# Antibody mutations at a helix and loop site of a PRD domain-containing protein

A valine in a short loop marks this site on a PRD domain-containing protein from Erysipelotrichaceae, with helices on either side. The binder is an antibody Fv. All structures and binding effects are computed, and none has been tested experimentally.

Target sequence: MLKERMDILQQASVISQEVSDYVKQVIDLLEPSFSEKESGMEMFTTHLAMATQRIINQDEVEQLDEAIWNDVLKSPCYDLAEQTFITIEEMAPCKFPEGEKRFLMMHLCNLHQ

Starting antibody: VH: QVQLVQSGAEVKKPGSSVKVSCKASGGTLRNSIVSWVRQAPGQGLEWMGWILPALDFSNYAQKFQGRVIITADESSNTAYMELNSLKSEDTAVYYCAKFPVRSSGSSESPSGNALDIWGQGTMVTVSS VL: DIVLTQTPLSLPVSLGDQASISCRSSQSLLDSDSINRFHWYLQKPGQSPKLLIYKVSNRFSGVPDRFSGSGSGTDFTLKISRVEAEDLGVYFCSQVMFLGKYTFGAGTKLELK

Backbone model:
């Protein structure tokens, strides 16, 4: 289960309790809409946890390839993914810089397909 | 009691790759983080990355991103570290080390990501 | 990244002496879960490192009570009340950040005068 994956990451001290709790709230929000997309939800929630923890650590992130980002911008799911991102960011313990937003948007577009 | 046994010493040329194995006995790697740490001759310890086999998920030190690949094979209970594009500066002893992740661990397991079990080390020499 | 500075780098002793090793962190090691993930390892000649003290002050199984760890925030100390021959080797302090990022001090060689 998705929440058990967060527990394992927290027990391993990969993520803090604060990040784990945040991602669990996002899981509760999104799981009803994506219950048949287990693999996509695993990828998204793991990347969300890592991104949130990187931001809190003030760690760098590599920029998403521009060609890939241009494909994300052209996705028919872009507007839905962006609405989801805004909701998730409002719940977050931090603000997401553009570099992290782009990676999350790529995963969110894949989820909405 | 878990033990980690590593593959034997290797001599490599610059530009080549090395793959070191770390086999566990007396317990499964699935419920552990397996970390790779190296030590150049006369130097200290340098963390390279880890794998969490239960989630099929790896994380690497920025210095090694793009050159290191850490994997695990559940059927053989073995973790692997592959370092590509070897340079003379990569001459070192390479250790695997682990700590348990799941809350089902015994009271003998320390907490806080302390590396309680270490392999014997694998010497990798890179020379022209 | 966090830098751990050990002093001294070499510590000559006679058997039976008290020994004290310092480790200073470039920033506080108290994480957002209120845990100091700071550890000590001993590497005897020709051997792999072995865990000695975890989370500042907890002796690992089989470690004699002549070893004690203390400290908080940025300053940490390992003490040996009476040095024995089996205690000779290199002592490393370490920390681990969230995302599982380890840093080690440069080591302190405990050796006979």
């Amino acid at each position: 289960m998705l929440k058990e994956r967060m527990d394992i990451l927290q027990q391993a001290s990969v993520i803090s309790q604060e990040v784990s709790d945040y991602v669990k709230q996002v899981i509760d929000l999104l799981e009803p809409s994506f219950s048949e997309k287990e693999s996509g939800m695993e990828m998204f929630t793991t990347h969300l946890a890592m991104a949130t923890q990187r931001i809190i650590n003030q760690d760098e992130v590599e920029q998403l390839d521009e060609a890939i980002w241009n494909d994300v911008l052209k996705s028919p799911c872009y507007d839905l993914a962006e609405q989801t991102f805004i909701t998730i960011e409002e719940m977050a313990p931090c603000k997401f810089p553009e570099g992290e937003k782009r990676f999350l948007m790529m995963h969110l577009c894949n989820l909405h397909q | 009691q878990v033990q980690l046994v590593q593959s034997g010493a290797e001599v490599k040329k610059p530009g080549s790759s090395v793959k070191v194995s770390c086999k566990a006995s007396g317990g499964t790697l699935r419920n552990s983080i397996v970390s790779w740490v190296r030590q150049a001759p006369g130097q200290g310890l340098e963390w390279m990355g880890w794998i969490l086999p239960a989630l099929d998920f790896s994380n690497y030190a920025q210095k090694f991103q793009g050159r290191v690949i850490i994997t695990a094979d559940e059927s053989s209970n073995t973790a692997y570290m592959e370092l590509n594009s070897l340079k003379s500066e990569d001459t070192a002893v390479y250790y695997c080390a682990k700590f348990p992740v799941r809350s089902s661990g015994s009271s003998e397991s320390p907490s806080g990501n302390a590396l309680d079990i270490w392999g014997q080390g694998t010497m990798v020499t890179v020379s022209s | 990244d966090i830098v751990l500075t050990q002093t001294p780098l070499s510590l000559p002793v006679s058997l039976g002496d008290q020994a004290s090793i310092s480790c200073r962190s470039s920033q506080s090691l108290l994480d957002s879960d209120s845990i100091n993930r700071f550890h000590w390892y001993l590497q005897k000649p020709g051997q792999s490192p072995k865990l000695l003290i975890y989370k500042v002050s907890n002796r690992f199984s089989g470690v004699p009570d002549r070893f004690s760890g203390s400290g908080s925030g940025t300053d940490f100390t390992l003490k040996i009340s009476r040095v024995e021959a089996e205690d000779l080797g290199v002592y490393f302090c370490s920390q681990v950040m969230f995302l599982g990022k380890y840093t080690f001090g440069a080591g302190t060689k405990l050796e006979l005068k």

Numbering is sequential along each chain. Antibody residues are labelled heavy or light, and unlabelled residues belong to the target. Each design is made from, and compared with, the best so far, called the parent sequence.

## Design 1

Heavy p.Leu52Asn replaces a CDR-H2 leucine resting on Ile8. Light p.Asp33Thr replaces a CDR-L1 aspartate that touches Ser16 and hydrogen-bonds to the Gln17 backbone. The variant is predicted to lose much of its affinity and is dropped. It cannot be placed reliably on the target. A polar amide may suit Ile8 poorly, but either mutation could be responsible.

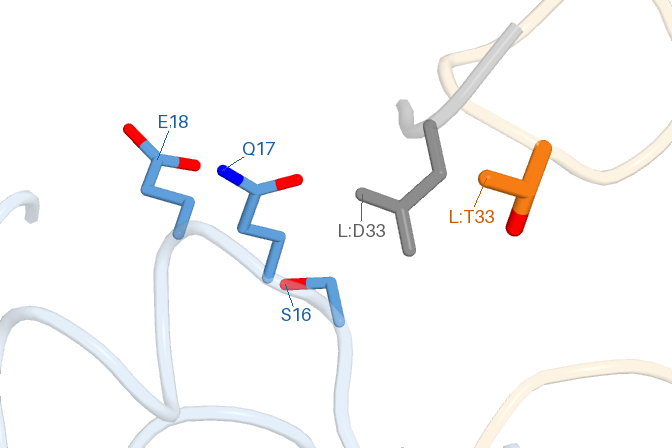
Light p.Asp33Thr near Ser16, Gln17 and Glu18, overlaid on the parent pose, with the old side chain gray, the new one orange and target residues blue. These views use one predicted model apiece and draw its polar contacts as dashes; the text goes by what most predictions agree on, which may be fewer bonds.

## Design 2

Light p.Phe98Glu and light p.Lys101Arg both alter CDR-L3. The phenylalanine covers Ser13 through Ser16 and Gln53, with a backbone hydrogen bond to Asn57, while the lysine forms a salt bridge with Asp59. Set against the parent sequence, the variant is a weaker predicted binder and is discarded. Light Glu98 reaches only Gln53, and light Arg101 makes no lasting contact. A carboxylate probably cannot replace the ring's broad packing.

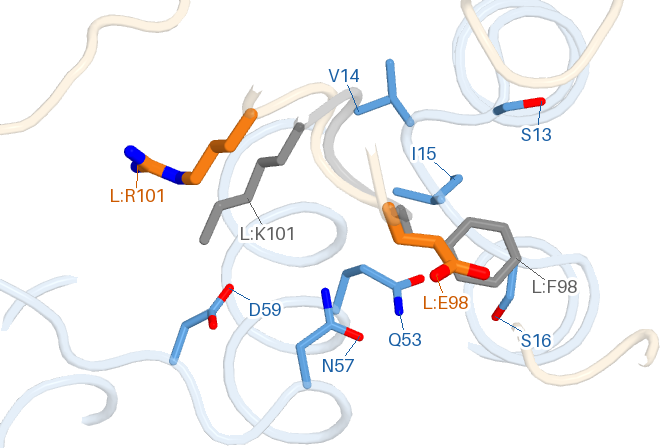
Light p.Phe98Glu and p.Lys101Arg with Ser13 through Ser16, Gln53, Asn57 and Asp59.

## Design 3

Heavy p.Leu55Val shortens a CDR-H2 side chain lying against Arg5, Ile8 and Leu9, and light p.Phe98His replaces the ring covering the target loop. According to the prediction, the variant binds far worse, so the parent sequence stays. Heavy Val55 gains a backbone hydrogen bond to Arg5 but misses Leu9, and light His98 touches only Ser16. Reduced nonpolar packing at both positions is a plausible cause.

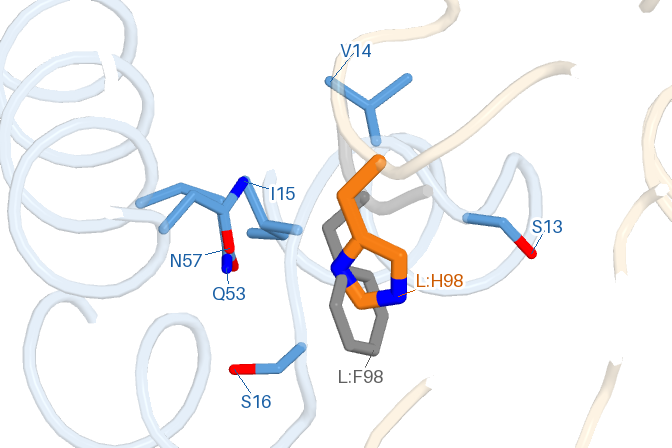
Light p.Phe98His with Ser13 through Ser16, Gln53 and Asn57.

## Design 4

Heavy p.Arg102Asn removes a CDR-H3 arginine touching Ile8, and light p.Lys101Arg again replaces the partner of Asp59. The variant is expected to keep about the same affinity and is not adopted. Heavy Asn102 only grazes Gln11, and the salt bridge disappears. Both original contacts therefore seem dispensable, which points to light Glu98 as the main cost in design 2.

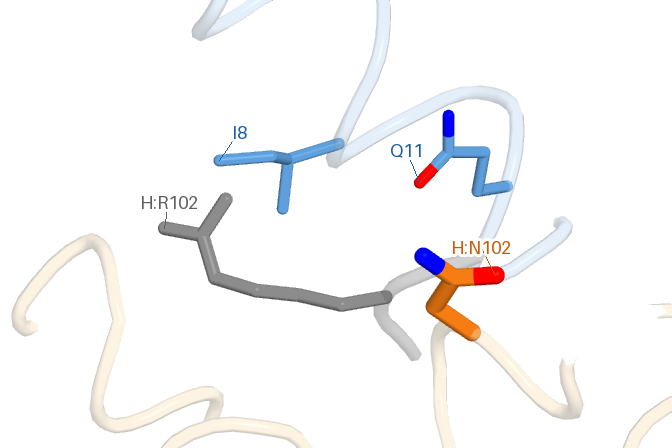
Heavy p.Arg102Asn with Ile8 and Gln11.

## Design 5

Heavy p.Ala54Ile enlarges a CDR-H2 residue that has no persistent target contact. The variant is a stronger binder in the model and becomes the parent sequence. Heavy Ile54 packs against Ile8, while heavy Leu52 loses that contact. The branched hydrocarbon probably covers this nonpolar part of the helix better than alanine can.

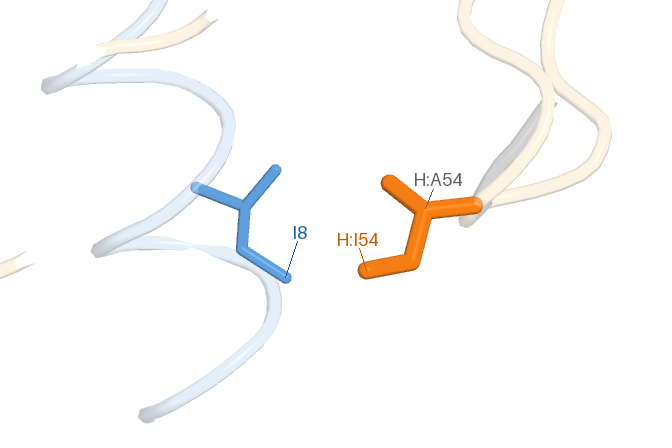
Heavy p.Ala54Ile with Ile8.

## Design 6

Heavy p.Phe99Met replaces a CDR-H3 ring resting on Ala12, and light p.Ser32His replaces a CDR-L1 serine that brushes Ser16. According to the prediction, the variant binds worse, and it is set aside. Heavy Met99 makes no sustained contact, while light His32 only skims Ser16, Glu18 and Ile56. Lost packing on Ala12 may matter, although the hydrogen bond from light Phe98 to Asn57 also disappears.

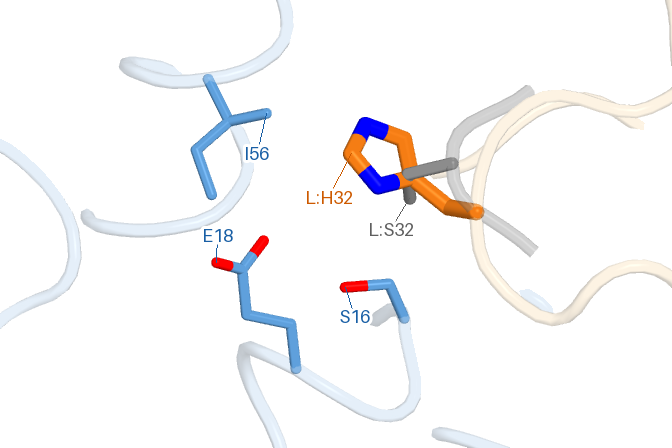
Light p.Ser32His with Ser16, Glu18 and Ile56.

## Design 7

Heavy p.Leu55Phe enlarges the residue facing Arg5, Ile8 and Leu9. Light p.Leu99Pro replaces a CDR-L3 leucine that touches Met50, Gln53 and Arg54 and forms a backbone-to-backbone hydrogen bond with Val14. The variant is predicted to lose affinity sharply and is dropped. Heavy Phe55 keeps the leucine's partners, but heavy Ile54 leaves Ile8, and light Pro99 merely rests against Val14. Proline lacks an amide hydrogen and restricts the backbone, which may explain the missing bond, though the ring could also contribute to the decline.

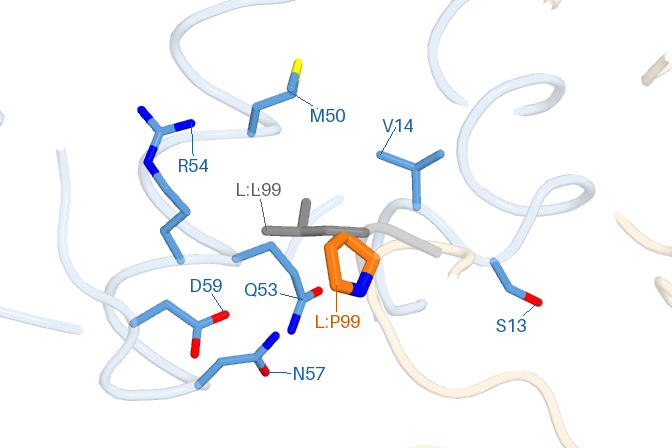
Light p.Leu99Pro with Ser13, Val14, Met50, Gln53, Arg54, Asn57 and Asp59.

## Design 8

Light p.Leu99Gly, made alone, removes the side chain touching Met50, Gln53 and Arg54. Set against the parent sequence, the variant is a weaker predicted binder and is not kept. Light Gly99 retains the backbone bond to Val14 and adds another to Ser13, while light Asp33 loses Ser16 and Gln17. The added bond apparently cannot offset the lost packing.

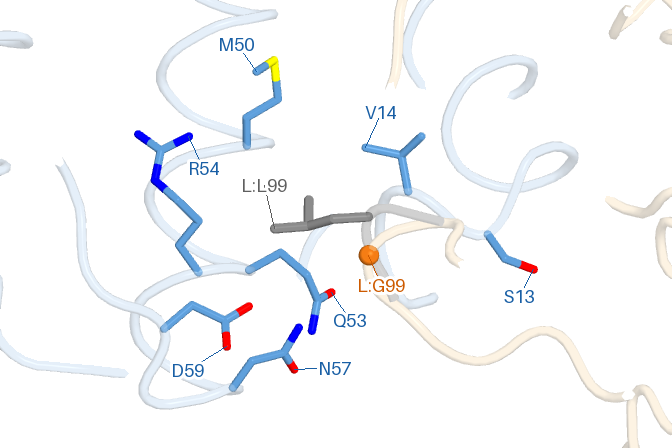
Light p.Leu99Gly with Ser13, Val14, Met50, Gln53, Arg54, Asn57 and Asp59.

## Design 9

Heavy p.Asn59Phe replaces a CDR-H2 asparagine in marginal contact with Met50, and light p.Leu99Gly again removes the leucine on Met50, Gln53 and Arg54. According to the prediction, the variant binds better, and both mutations enter the parent sequence. Heavy Phe59 packs against Met50, and light Gly99 keeps the bond to Val14. Comparison with design 8 credits the gain to the phenylalanine, whose ring plausibly suits methionine's nonpolar, sulfur-containing side chain. Whether it needs the room left by glycine is untested.

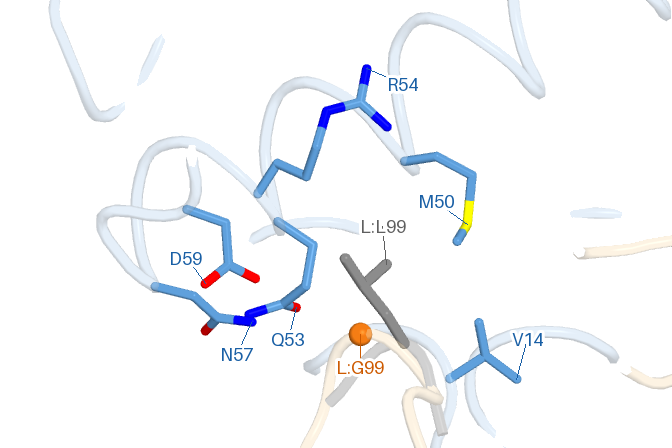
Light p.Leu99Gly with Val14, Met50, Gln53, Arg54, Asn57 and Asp59.

## Design 10

Heavy p.Asn113Gly removes a CDR-H3 side chain that hydrogen-bonds to the Ala12 backbone. Light p.Phe98Trp enlarges the ring on Ser13, Ile15, Ser16 and Gln53. The variant is expected to lose a great deal of affinity and is discarded. Heavy Gly113 only brushes Ser13, whereas light Trp98 keeps the ring's contacts and adds Gln10. The lost bond and a looser CDR-H3 are plausible causes, but strain from the larger ring cannot be excluded.

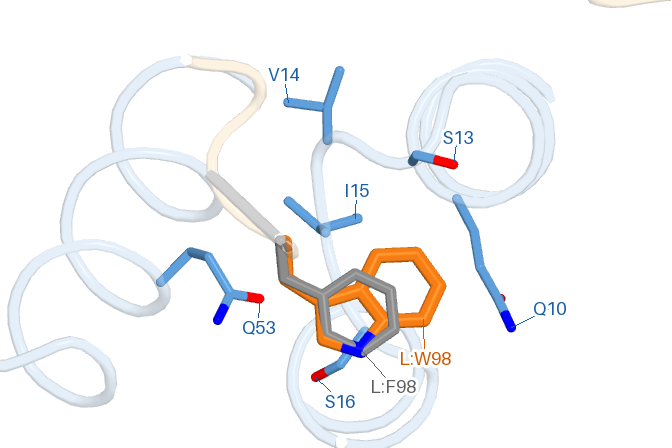
Light p.Phe98Trp with Gln10, Ser13 through Ser16 and Gln53.

## Design 11

Heavy p.Leu52Trp enlarges a residue touching Ile8 in the current parent, and heavy p.Phe57Ser removes a CDR-H2 ring lying on Leu9, Thr46 and Met50. The variant is a much weaker binder in the model and is dropped. No dependable pose emerges. Tryptophan may crowd the helix, and serine may leave a nonpolar patch uncovered, but these effects cannot be separated.

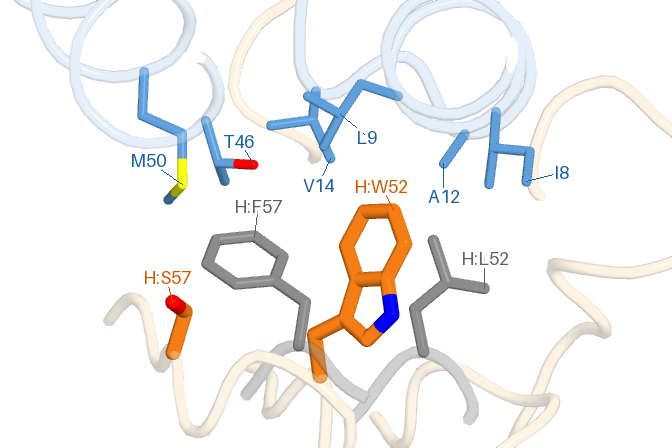
Heavy p.Leu52Trp and p.Phe57Ser with Ile8, Leu9, Ala12, Val14, Thr46 and Met50.

## Design 12

Heavy p.Ser103Ile replaces a CDR-H3 serine with no regular target contact. According to the prediction, the variant binds worse, and the parent sequence stays. Heavy Ile103 packs against Ile8 and forms a backbone hydrogen bond to Gln11. These added contacts do not explain the decline.

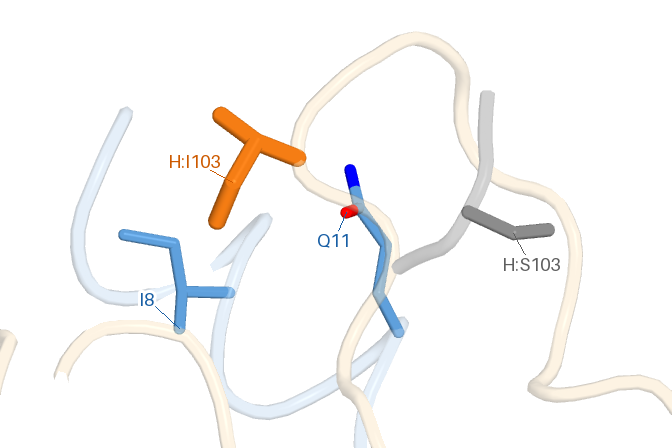
Heavy p.Ser103Ile with Ile8 and Gln11, the parent antibody overlaid on the new pose.

## Design 13

Heavy p.Ile33Leu reshapes a CDR-H1 side chain resting on Ala12, and heavy p.Glu108Asn neutralizes a CDR-H3 residue that grazes Gln11 and Ser13. The variant is predicted to gain affinity and becomes the parent sequence. Heavy Leu33 only brushes Ala12 and Val14, heavy Asn108 has no lasting contact, and heavy Leu52 now packs against Ala12. Repacking or removal of the charge may help, but the contacts single out neither mutation.

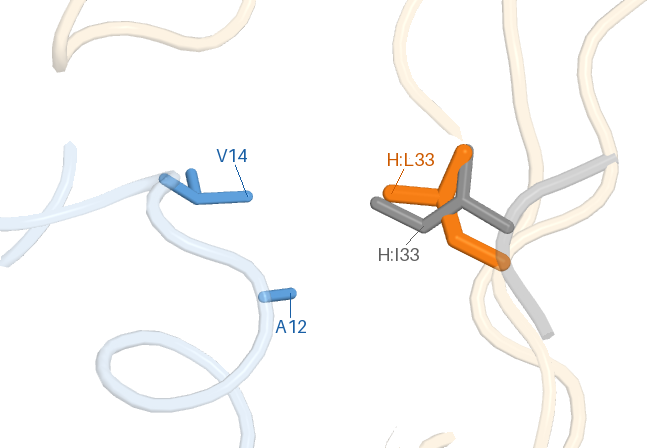
Heavy p.Ile33Leu with Ala12 and Val14.

## Design 14

Light p.Phe98Tyr adds a hydroxyl to the ring on Ser13, Ile15, Ser16 and Gln53. Set against the parent sequence, the variant is a roughly equivalent predicted binder and is not adopted. Light Tyr98 preserves these contacts and the backbone bond to Asn57. The shared six-membered ring appears to do the work.

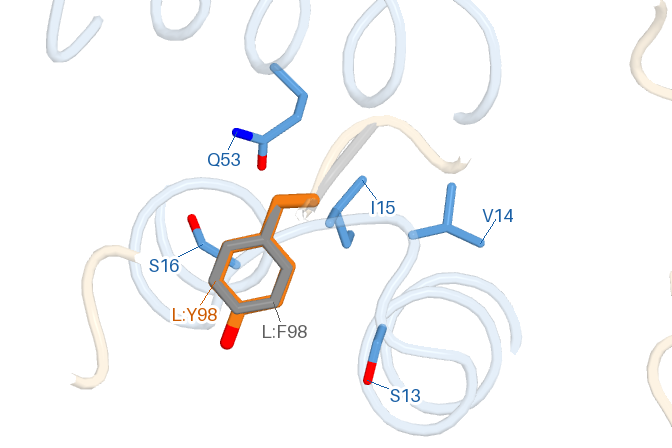
Light p.Phe98Tyr with Ser13 through Ser16 and Gln53.

## Design 15

Heavy p.Ser103Ile replaces a serine that now touches Ile8, and light p.Met97Gln replaces a CDR-L3 methionine that skims Ser13. According to the prediction, the variant binds worse, and it is set aside. Heavy Ile103 again contacts Ile8 and Gln11, light Gln97 still skims Ser13, and heavy Asn113 trades packing on Ser13 for a bond to the Ala12 backbone. The contacts give no clear cause, but the result agrees with design 12 in suggesting that isoleucine suits this position poorly.

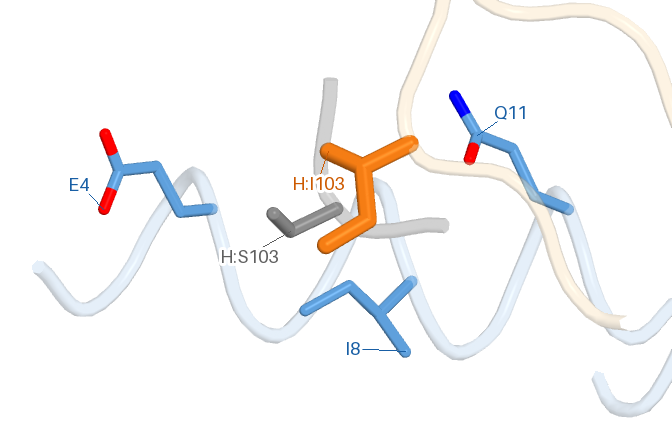
Heavy p.Ser103Ile with Glu4, Ile8 and Gln11.

## The resulting antibody and the needs of the site

Design 13 is the best overall, with a confidently modelled interface and far better predicted binding than the start. It carries heavy p.Ile33Leu, p.Ala54Ile, p.Asn59Phe and p.Glu108Asn, together with light p.Leu99Gly.

Final antibody: VH: QVQLVQSGAEVKKPGSSVKVSCKASGGTLRNSLVSWVRQAPGQGLEWMGWILPILDFSFYAQKFQGRVIITADESSNTAYMELNSLKSEDTAVYYCAKFPVRSSGSSNSPSGNALDIWGQGTMVTVSS VL: DIVLTQTPLSLPVSLGDQASISCRSSQSLLDSDSINRFHWYLQKPGQSPKLLIYKVSNRFSGVPDRFSGSGSGTDFTLKISRVEAEDLGVYFCSQVMFGGKYTFGAGTKLELK

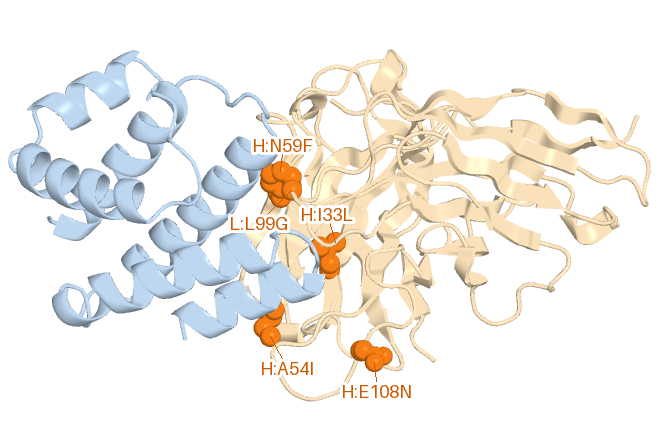
The final complex, with the target pale blue, the antibody pale orange and side chains that differ from the start as orange spheres.

The predictions favor nonpolar cover for the target's helices. Aliphatic heavy Leu52, Ile54 and Leu55 line the face bearing Arg5, Ile8, Leu9 and Ala12. Aromatic heavy Phe57 and Phe59 meet Met50, heavy Phe99 rests on Ala12, and heavy Trp50 lies against Val14. The best-supported gains come from heavy Ile54 and Phe59.

At the target loop, the predictions favor phenylalanine or tyrosine at light 98 and a backbone at light 99 that can hydrogen-bond to Val14. Glycine serves there in the presence of heavy Phe59. Polar heavy Asn113 and light Arg37 attend Ser13, whereas the salt bridge to Asp59 appears optional.

The predictions disfavor isoleucine at heavy 103 and glycine at light 99 on its own. With less certainty, because these mutations come only in pairs, they also disfavor glutamate or histidine at light 98, proline at light 99, glycine at heavy 113, methionine at heavy 99, and changes to the size or polarity of heavy Leu52, Leu55 and Phe57.